Substitutions in a nanobody against a methyltransferase-like protein

The starting design was a 119-residue nanobody modelled against the helices and neighbouring loops of a methylated-DNA-protein-cysteine methyltransferase-like protein from Gammaproteobacteria. All structures and binding effects described here came from computation, not measurement.

Target sequence: MTATFNDQVYSILSQIPAGSVTSYGEIAKLAGYPSHARQVARVLKNLPKDTKLPWHRVLNSRHHIALPIDSPSGQQQRQRLLDEGAQIVGVRVSFPSSSSRLS

Starting design, numbered sequentially rather than by an antibody scheme: QVQLQESGGGLVQAGGSLRLSCAASGSISSIIEMGWYRQAPGKEREFVAAIFKSGITLYRDSVKGRFTISRDNAKNTVYLQMNSLKPEDTAVYYCAAVVVNPRSTTSYWGQGTQVTVSS

Here is the predicted structure of the unmutated complex.
């Protein structure tokens, strides 16, 4: 995937506010490549460990945490979302309300 | 470092048009996205429109078809053409530029330009 696609993913990712979530597919759509949800997931997987980009706010299309629940990254995602006011049942994430430039 | 200078705001009657400009200077080659946000009195700042370095554009649903974002790369300037203006578009409009890398985001903001739409 090109550097331009990666940079667009980073920019879209950076605009997701606390208390909001989006999906891999929605990011791909906004980046202009609606069939590239797997490529978005790869970009997020390859982020540096010390990233400040809010990768934890990205879920699959069912609003589920896609990372393995027992993995360090999966537990980190869960905790960050809870700290931001999410309601989590199993892997399903919801917020009482949310807003984002992602329509 | 990026500096943003907005212009083009003012008073206009409903149904009228305005064009906002945002000139970027400094480390502009690293900008991935430029866009416009607005804040009405007593409300949260909200997204209006953005244009990526690739040329892809995004719009808030309520402005689609009325507003057009564009870029003049030679002038490092982004424009927001606002047509069919409504009183609900009254706000301070802020230009924003986004610089990202895999580790972080830096957002740069202009000082804002007032748009007032009278009925």
């Amino acid at each position: 995937m090109t550097a331009t696609f990666n940079d667009q993913v980073y920019s879209i990712l950076s605009q997701i506010p606390a208390g909001s979530v989006t999906s891999y597919g929605e990011i791909a759509k906004l980046a202009g490549y609606p069939s590239h949800a797997r490529q978005v997931a790869r970009v997020l997987k390859n982020l540096p460990k010390d990233t400040k980009l809010p990768w934890h706010r990205v879920l699959n299309s069912r609003h589920h945490i896609a990372l393995p629940i027992d993995s360090p990254s999966g537990q980190q995602q869960r905790q960050r979302l809870l700290d931001e006011g999410a309601q989590i049942v199993g892997v399903r994430v919801s917020f009482p309300s949310s807003s984002s430039r992602l329509s | 470092q990026v500096q943003l200078q907005e212009s083009g705001g003012g008073l206009v009657q409903a149904g009228g048009s305005l064009r906002l400009s945002c000139a970027a200077s400094g480390s502009i080659s690293s900008i991935i996205e430029m866009g416009w946000y607005r804040q009405a009195p007593g409300k949260e700042r909200e997204f209006v429109a953005a244009i990526f370095k690739s040329g892809i554009t995004l719009y808030r649903d309520s402005v689609k078809g009325r507003f057009t974002i564009s870029r003049d790369n030679a002038k490092n300037t982004v424009y927001l053409q606002m047509n069919s203006l409504k009183p609900e578009d009254t706000a301070v409009y802020y230009c924003a530029a986004v610089v990202v890398n895999p580790r972080s985001t830096t957002s740069y903001w202009g000082q804002g330009t007032q748009v007032t739409v009278s009925s």

The binder's CDR1 and CDR2 loops gathered around the target helix bearing Asp7, Gln8 and Ser11, with CDR2 extending to Leu30 and Ala31. CDR3 reached from target Tyr10 to the loop running from Pro48 to Lys52. In the framework, binder Tyr37 hydrogen-bonded to target Gln15, and binder Phe47 lay against target Arg101. Each mutant was made from the running best, initially this design, and its substitutions were kept only where stated.

Next to the running best, the R103N mutant was predicted to bind worse. In CDR3, Arg103 had rested on target Pro48, formed a salt bridge with Asp50 and shared a backbone hydrogen bond with Lys52. The mutant could not be placed reliably, but a short, neutral asparagine cannot supply that charge pairing.

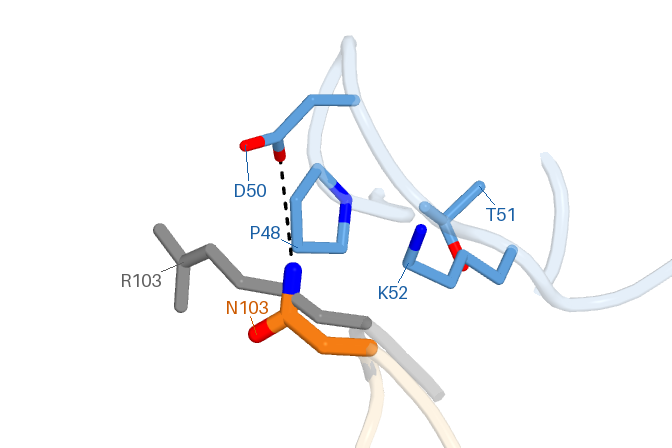
R103N, with the old side chain in gray, the new one in orange, and target Pro48, Asp50, Thr51 and Lys52 in blue. Each close-up shows one of several predicted models, with close polar atoms joined by dashes; the description keeps to bonds found in a majority of the models.

R103G was computed to be highly unfavorable for binding. Glycine removed the same charge along with the entire side chain. Lost packing and a looser CDR3 backbone may explain why it cost more than asparagine.

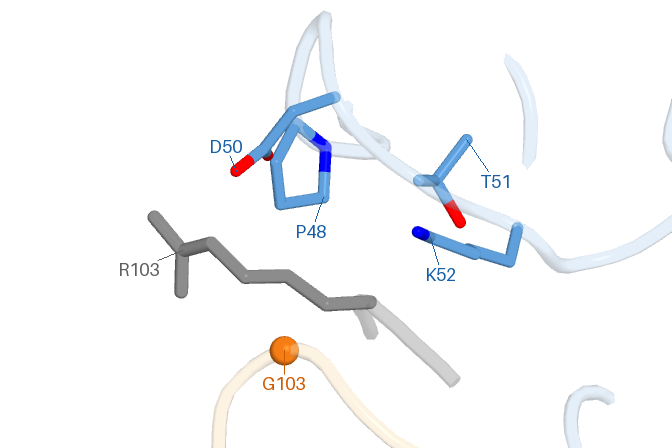
R103G laid onto the earlier pose, near target Pro48, Asp50 and Lys52.

With A50D introduced, the predicted affinity fell. Binder Ala50, in CDR2, had only grazed target Arg101. An aspartate might seem a natural partner for that arginine, but binder Glu33 already paired with it, and a second carboxylate may have been hard to accommodate nearby.

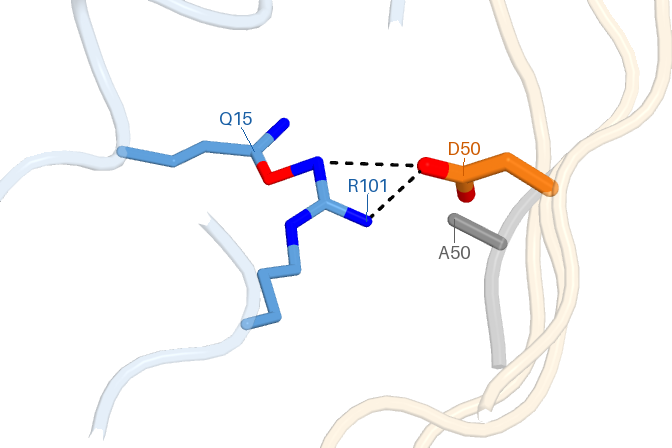
A50D beside target Gln15 and Arg101.

P102Y greatly weakened modelled binding. Pro102 of CDR3 had nestled against target Tyr10 and Pro48, its backbone hydrogen-bonded to Thr51. Proline is compact and restricts the chain, so tyrosine probably both crowded the site and relaxed the loop's shape.

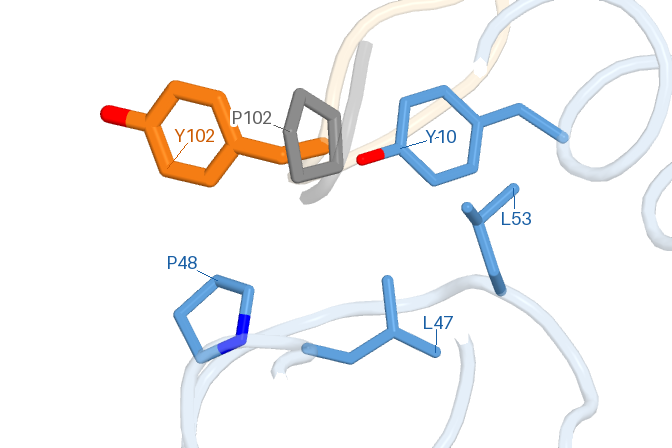
P102Y among target Tyr10, Leu47, Pro48 and Leu53.

The double mutant P102R with R103G was predicted to bind far worse than the running best. It kept an arginine in this stretch of CDR3, one position earlier, but that apparently could not replace the proline's fit against target Tyr10 and the original salt bridge to Asp50.

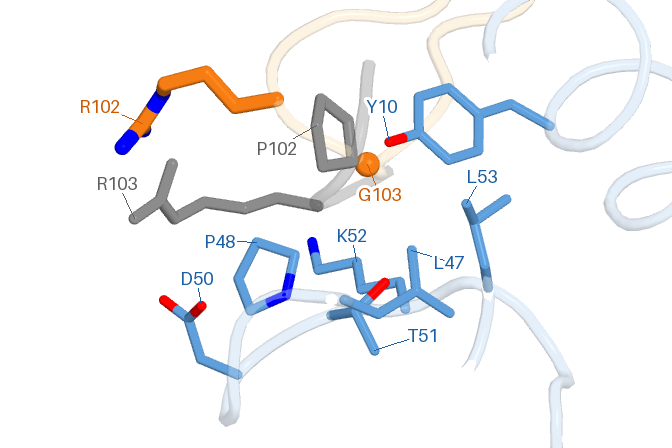
P102R and R103G with target Tyr10, Pro48 and Asp50.

F52M was unfavorable for predicted binding. The ring of Phe52, in CDR2, had covered Gln8, Ser11 and Ile12 on the target helix. Methionine is also hydrophobic, which suggests that the ring's flat, rigid shape mattered as well.

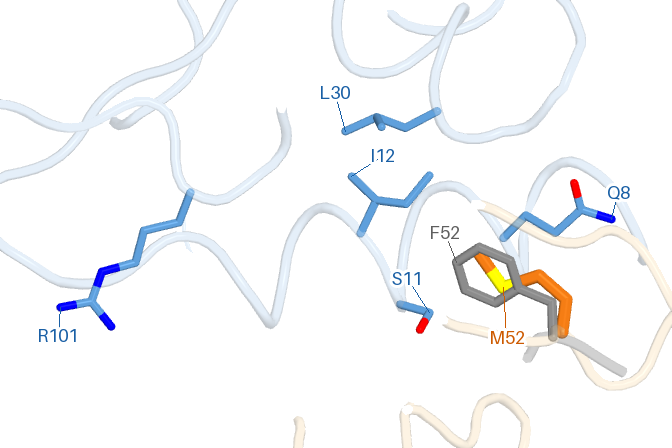
F52M facing target Gln8, Ser11 and Ile12.

With S54G introduced, the computed affinity fell sharply. Ser54 of CDR2 had made a hydrogen bond to target Gln8. Glycine has no hydroxyl and adds backbone freedom, and either change could have unsettled this loop.

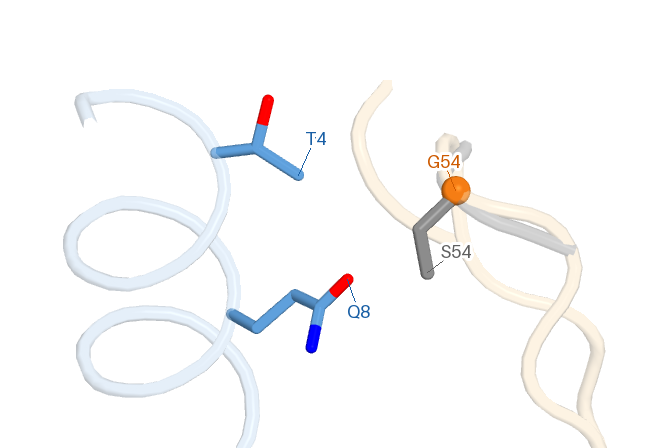
S54G laid onto the earlier pose, near target Thr4 and Gln8.

A50G together with S104F greatly improved predicted binding, and this mutant became the running best. In CDR2, Gly50 gave up the alanine's faint contact with target Arg101. In CDR3, Ser104 had brushed target Leu53, and Phe104 brushed both Lys52 and Leu53. Elsewhere, binder Ile32 gained packing against target Gln8. These modest changes do not account for so large a gain, and neither substitution can be credited alone.

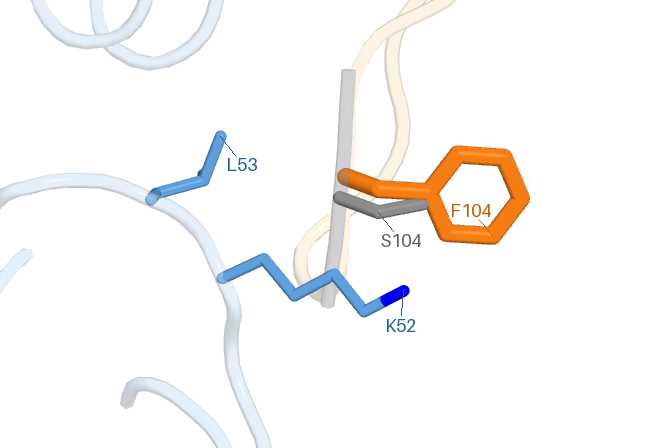
S104F beside target Lys52 and Leu53.

Next to the new running best, the mutant carrying E33A and I56V was predicted to bind far worse. Glu33 of CDR1 had hydrogen-bonded to target Ser11 and Gln15 and formed a salt bridge with Arg101, while Ile56 of CDR2 had lain against target Ala31 and Gly32. Alanine cannot sustain that polar network, though the shorter reach of valine may also have contributed.

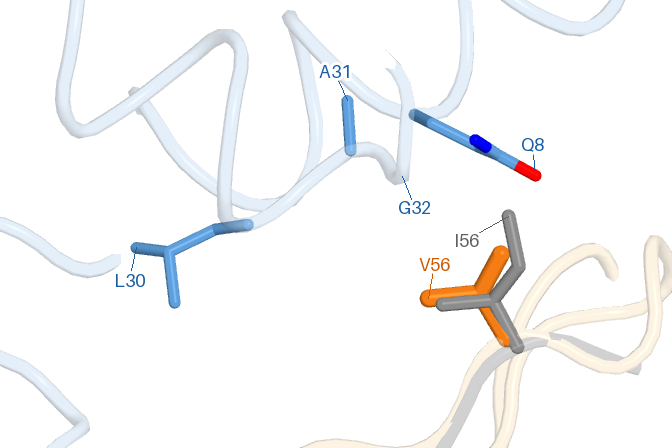
I56V laid onto the earlier pose, near target Leu30, Ala31 and Gly32.

L58F with N101L was computed to be strongly unfavorable. Leu58 of CDR2 had packed against target Leu30, whereas Asn101 of CDR3 had only skimmed target Tyr10 and Leu53. No dependable pose emerged, so it remained unclear whether the bulkier ring, the loss of the polar amide or both were responsible.

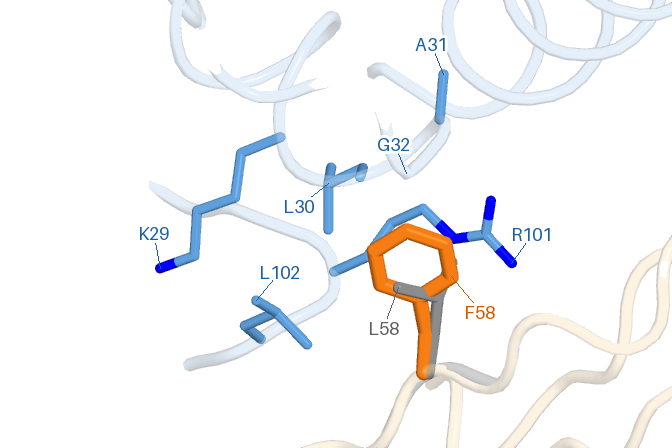
L58F laid onto the earlier pose, near target Lys29, Leu30 and Leu102.

With V100L and N101G introduced, the expected affinity dropped steeply. Val100 of CDR3 had sat against target Asp7, Tyr10 and Ser11. Leucine may have been too long for that spot, and the adjacent glycine may have slackened the loop, but the two effects could not be separated.

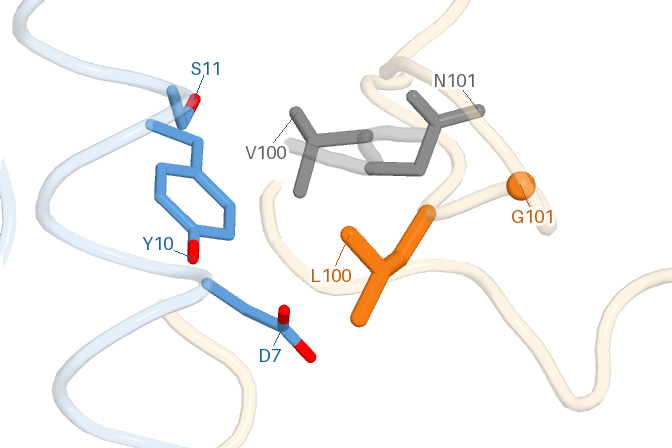
V100L and N101G laid onto the earlier pose, near target Asp7, Tyr10 and Ser11.

I32Y severely weakened predicted binding. Ile32 of CDR1 had fitted against target Asp7 and Gln8. So close to the helix, there was plausibly too little room for a long aromatic side chain.

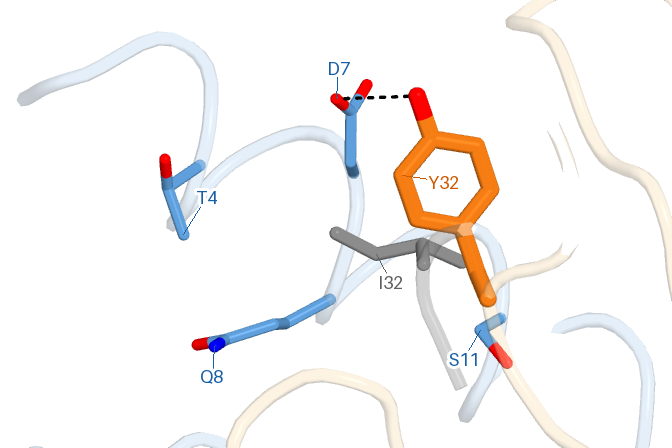
I32Y with target Thr4, Asp7, Gln8 and Ser11.

The V100P mutant was predicted to bind about as well as the running best and was not kept. Binder Pro100 retained the valine's packing against target Asp7 and Tyr10 but lost Ser11, while binder Thr105 gained a hydrogen bond to target Ser14. A nonpolar residue of similar size seemed sufficient here, with the gain perhaps offsetting the loss.

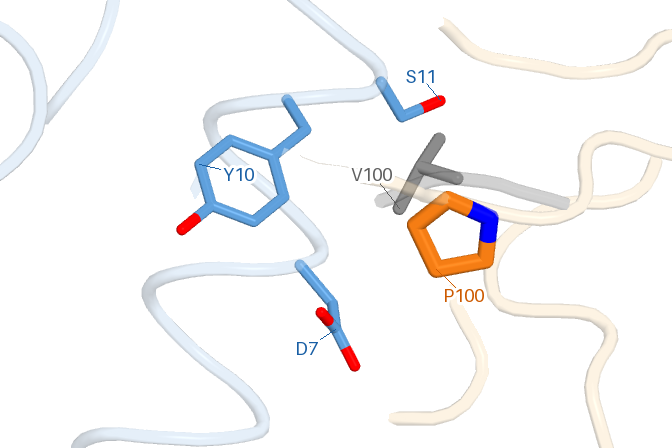
V100P against target Asp7, Tyr10 and Ser11.

P102R with R103G, now made in the design carrying Gly50 and Phe104, was again highly unfavorable for modelled binding. The improved background evidently did not relieve CDR3 of its dependence on the contacts with target Tyr10, Pro48 and Asp50.

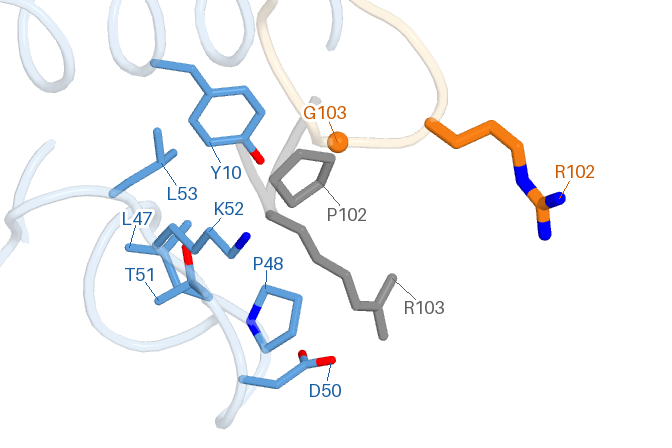
P102R and R103G laid onto the earlier pose, near target Tyr10, Pro48 and Asp50.

With T105G introduced, the predicted affinity rose, and this mutant became the running best. Thr105 of CDR3 had packed against target Ser14, whereas glycine made only glancing contact with Ser14 and Leu53. Binder Arg60 gained a hydrogen bond to the backbone of target Ser103, and binder Val98 settled against target Ser11. In exchange, binder Ile32 and Val100 lost their packing on target Gln8 and Asp7, respectively. Removing the branched side chain may have let the nanobody seat itself a little differently.

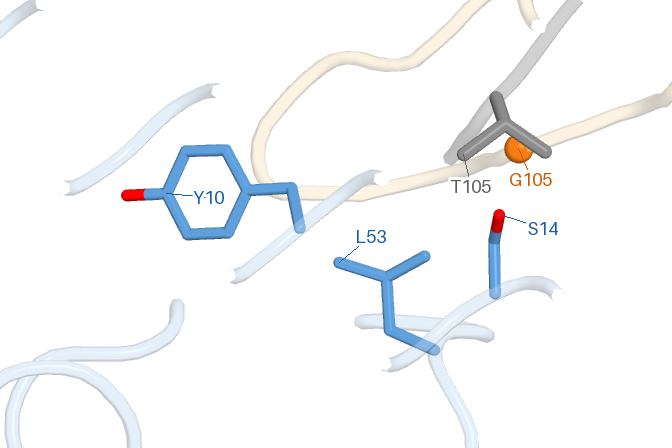
T105G near target Tyr10, Ser14 and Leu53.

Against this running best, the mutant with F52N and L58F was computed to bind far worse. Binder Phe52 had been covering target Gln8, Ile12 and Ala31, a largely nonpolar patch that a small, polar asparagine would probably suit poorly. Phenylalanine may also have crowded target Leu30, where binder Leu58 had rested, although L58F was never tested alone.

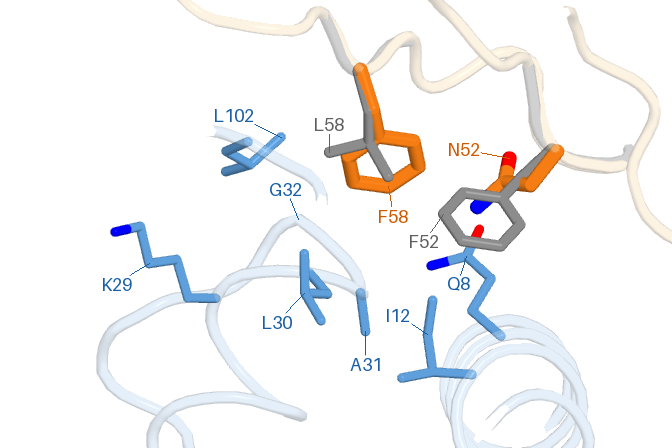
F52N and L58F laid onto the earlier pose, near target Gln8, Ile12, Leu30 and Ala31.

I32T with R103S was very unfavorable for predicted binding. Threonine offered less nonpolar surface where binder Ile32 had met target Asp7, and serine could not form the salt bridge to target Asp50. The earlier single substitutions of binder Arg103 suggest that its loss explained at least part of the decline.

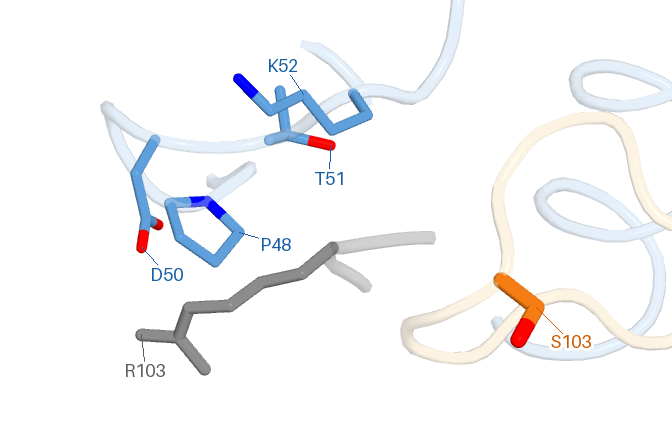
R103S laid onto the earlier pose, near target Pro48, Asp50 and Lys52.

With I56T and V100A introduced, the modelled affinity fell a long way. Binder Ile56 had by now been lying against target Tyr33, but threonine made only slight contact with Gln8. Binder Ala100 still met target Tyr10 but no longer Ser11. Farther away, framework Arg60 lost its hold on target Ser103, and framework Asp61 lost a backbone hydrogen bond with target Leu102. Trimming the two nonpolar side chains thus appeared to disturb the interface beyond their own sites.

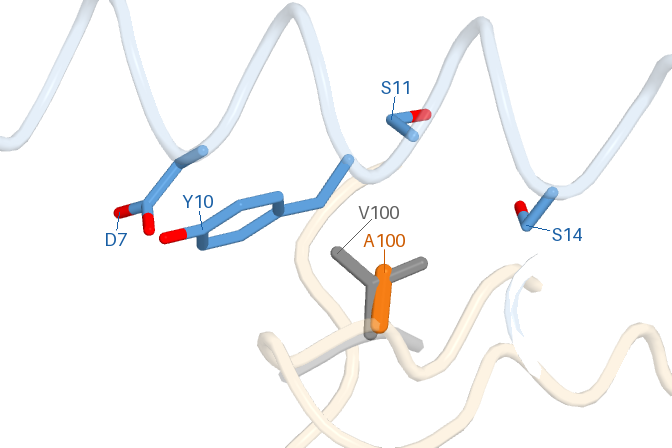
V100A with target Asp7, Tyr10, Ser11 and Ser14.

P102R with R103G, repeated in the design that included Gly105, once more greatly weakened predicted binding. Binder Pro102 and Arg103 had kept their contacts with the target loop around Asp50 through each improvement, and without them no convincing pose was found.

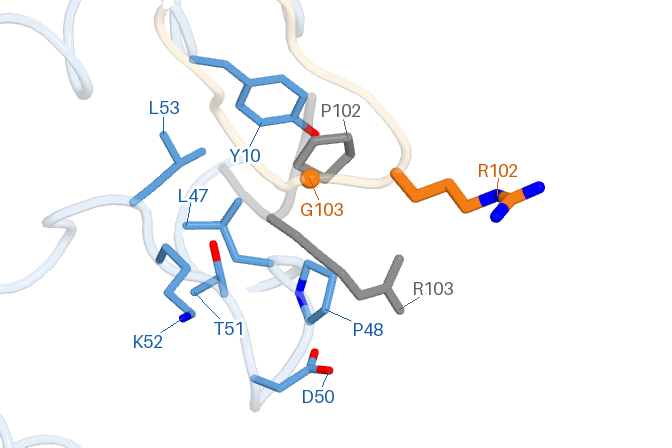
P102R and R103G beside target Tyr10, Pro48, Asp50 and Lys52.

The best design overall carried A50G, S104F and T105G, and it was predicted to bind far better than the start, with a confidently modelled interface.

Final design: QVQLQESGGGLVQAGGSLRLSCAASGSISSIIEMGWYRQAPGKEREFVAGIFKSGITLYRDSVKGRFTISRDNAKNTVYLQMNSLKPEDTAVYYCAAVVVNPRFGTSYWGQGTQVTVSS

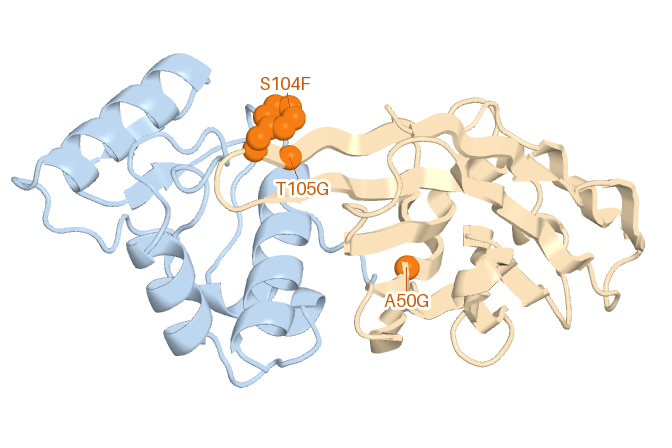
The final complex, with the target in pale blue, the binder in pale orange and the side chains that differ from the start as orange spheres.

For this target, the predictions favor a binder that holds both the helix from Asp7 to Gln15 and the loop around Asp50. At the loop, they favor a compact, rigid proline at binder position 102 and a long, positive arginine at 103. Along the helix, they favor an aliphatic Ile32, an aromatic Phe52 and a valine or proline at binder position 100, with the hydroxyl of binder Ser54 directed at target Gln8. The acidic Glu33 and the nonpolar Ile56 and Leu58 of the binder also appear worth keeping, although they were changed only in double mutants.

The predictions further favor glycine at binder position 105, and Gly50 with Phe104 as a pair. They disfavor aspartate at binder position 50, bulky tyrosine at 32 or 102, and replacing the Phe52 ring. Glycine should be judged site by site, and avoided where it would remove a polar partner for target Gln8 or Asp50.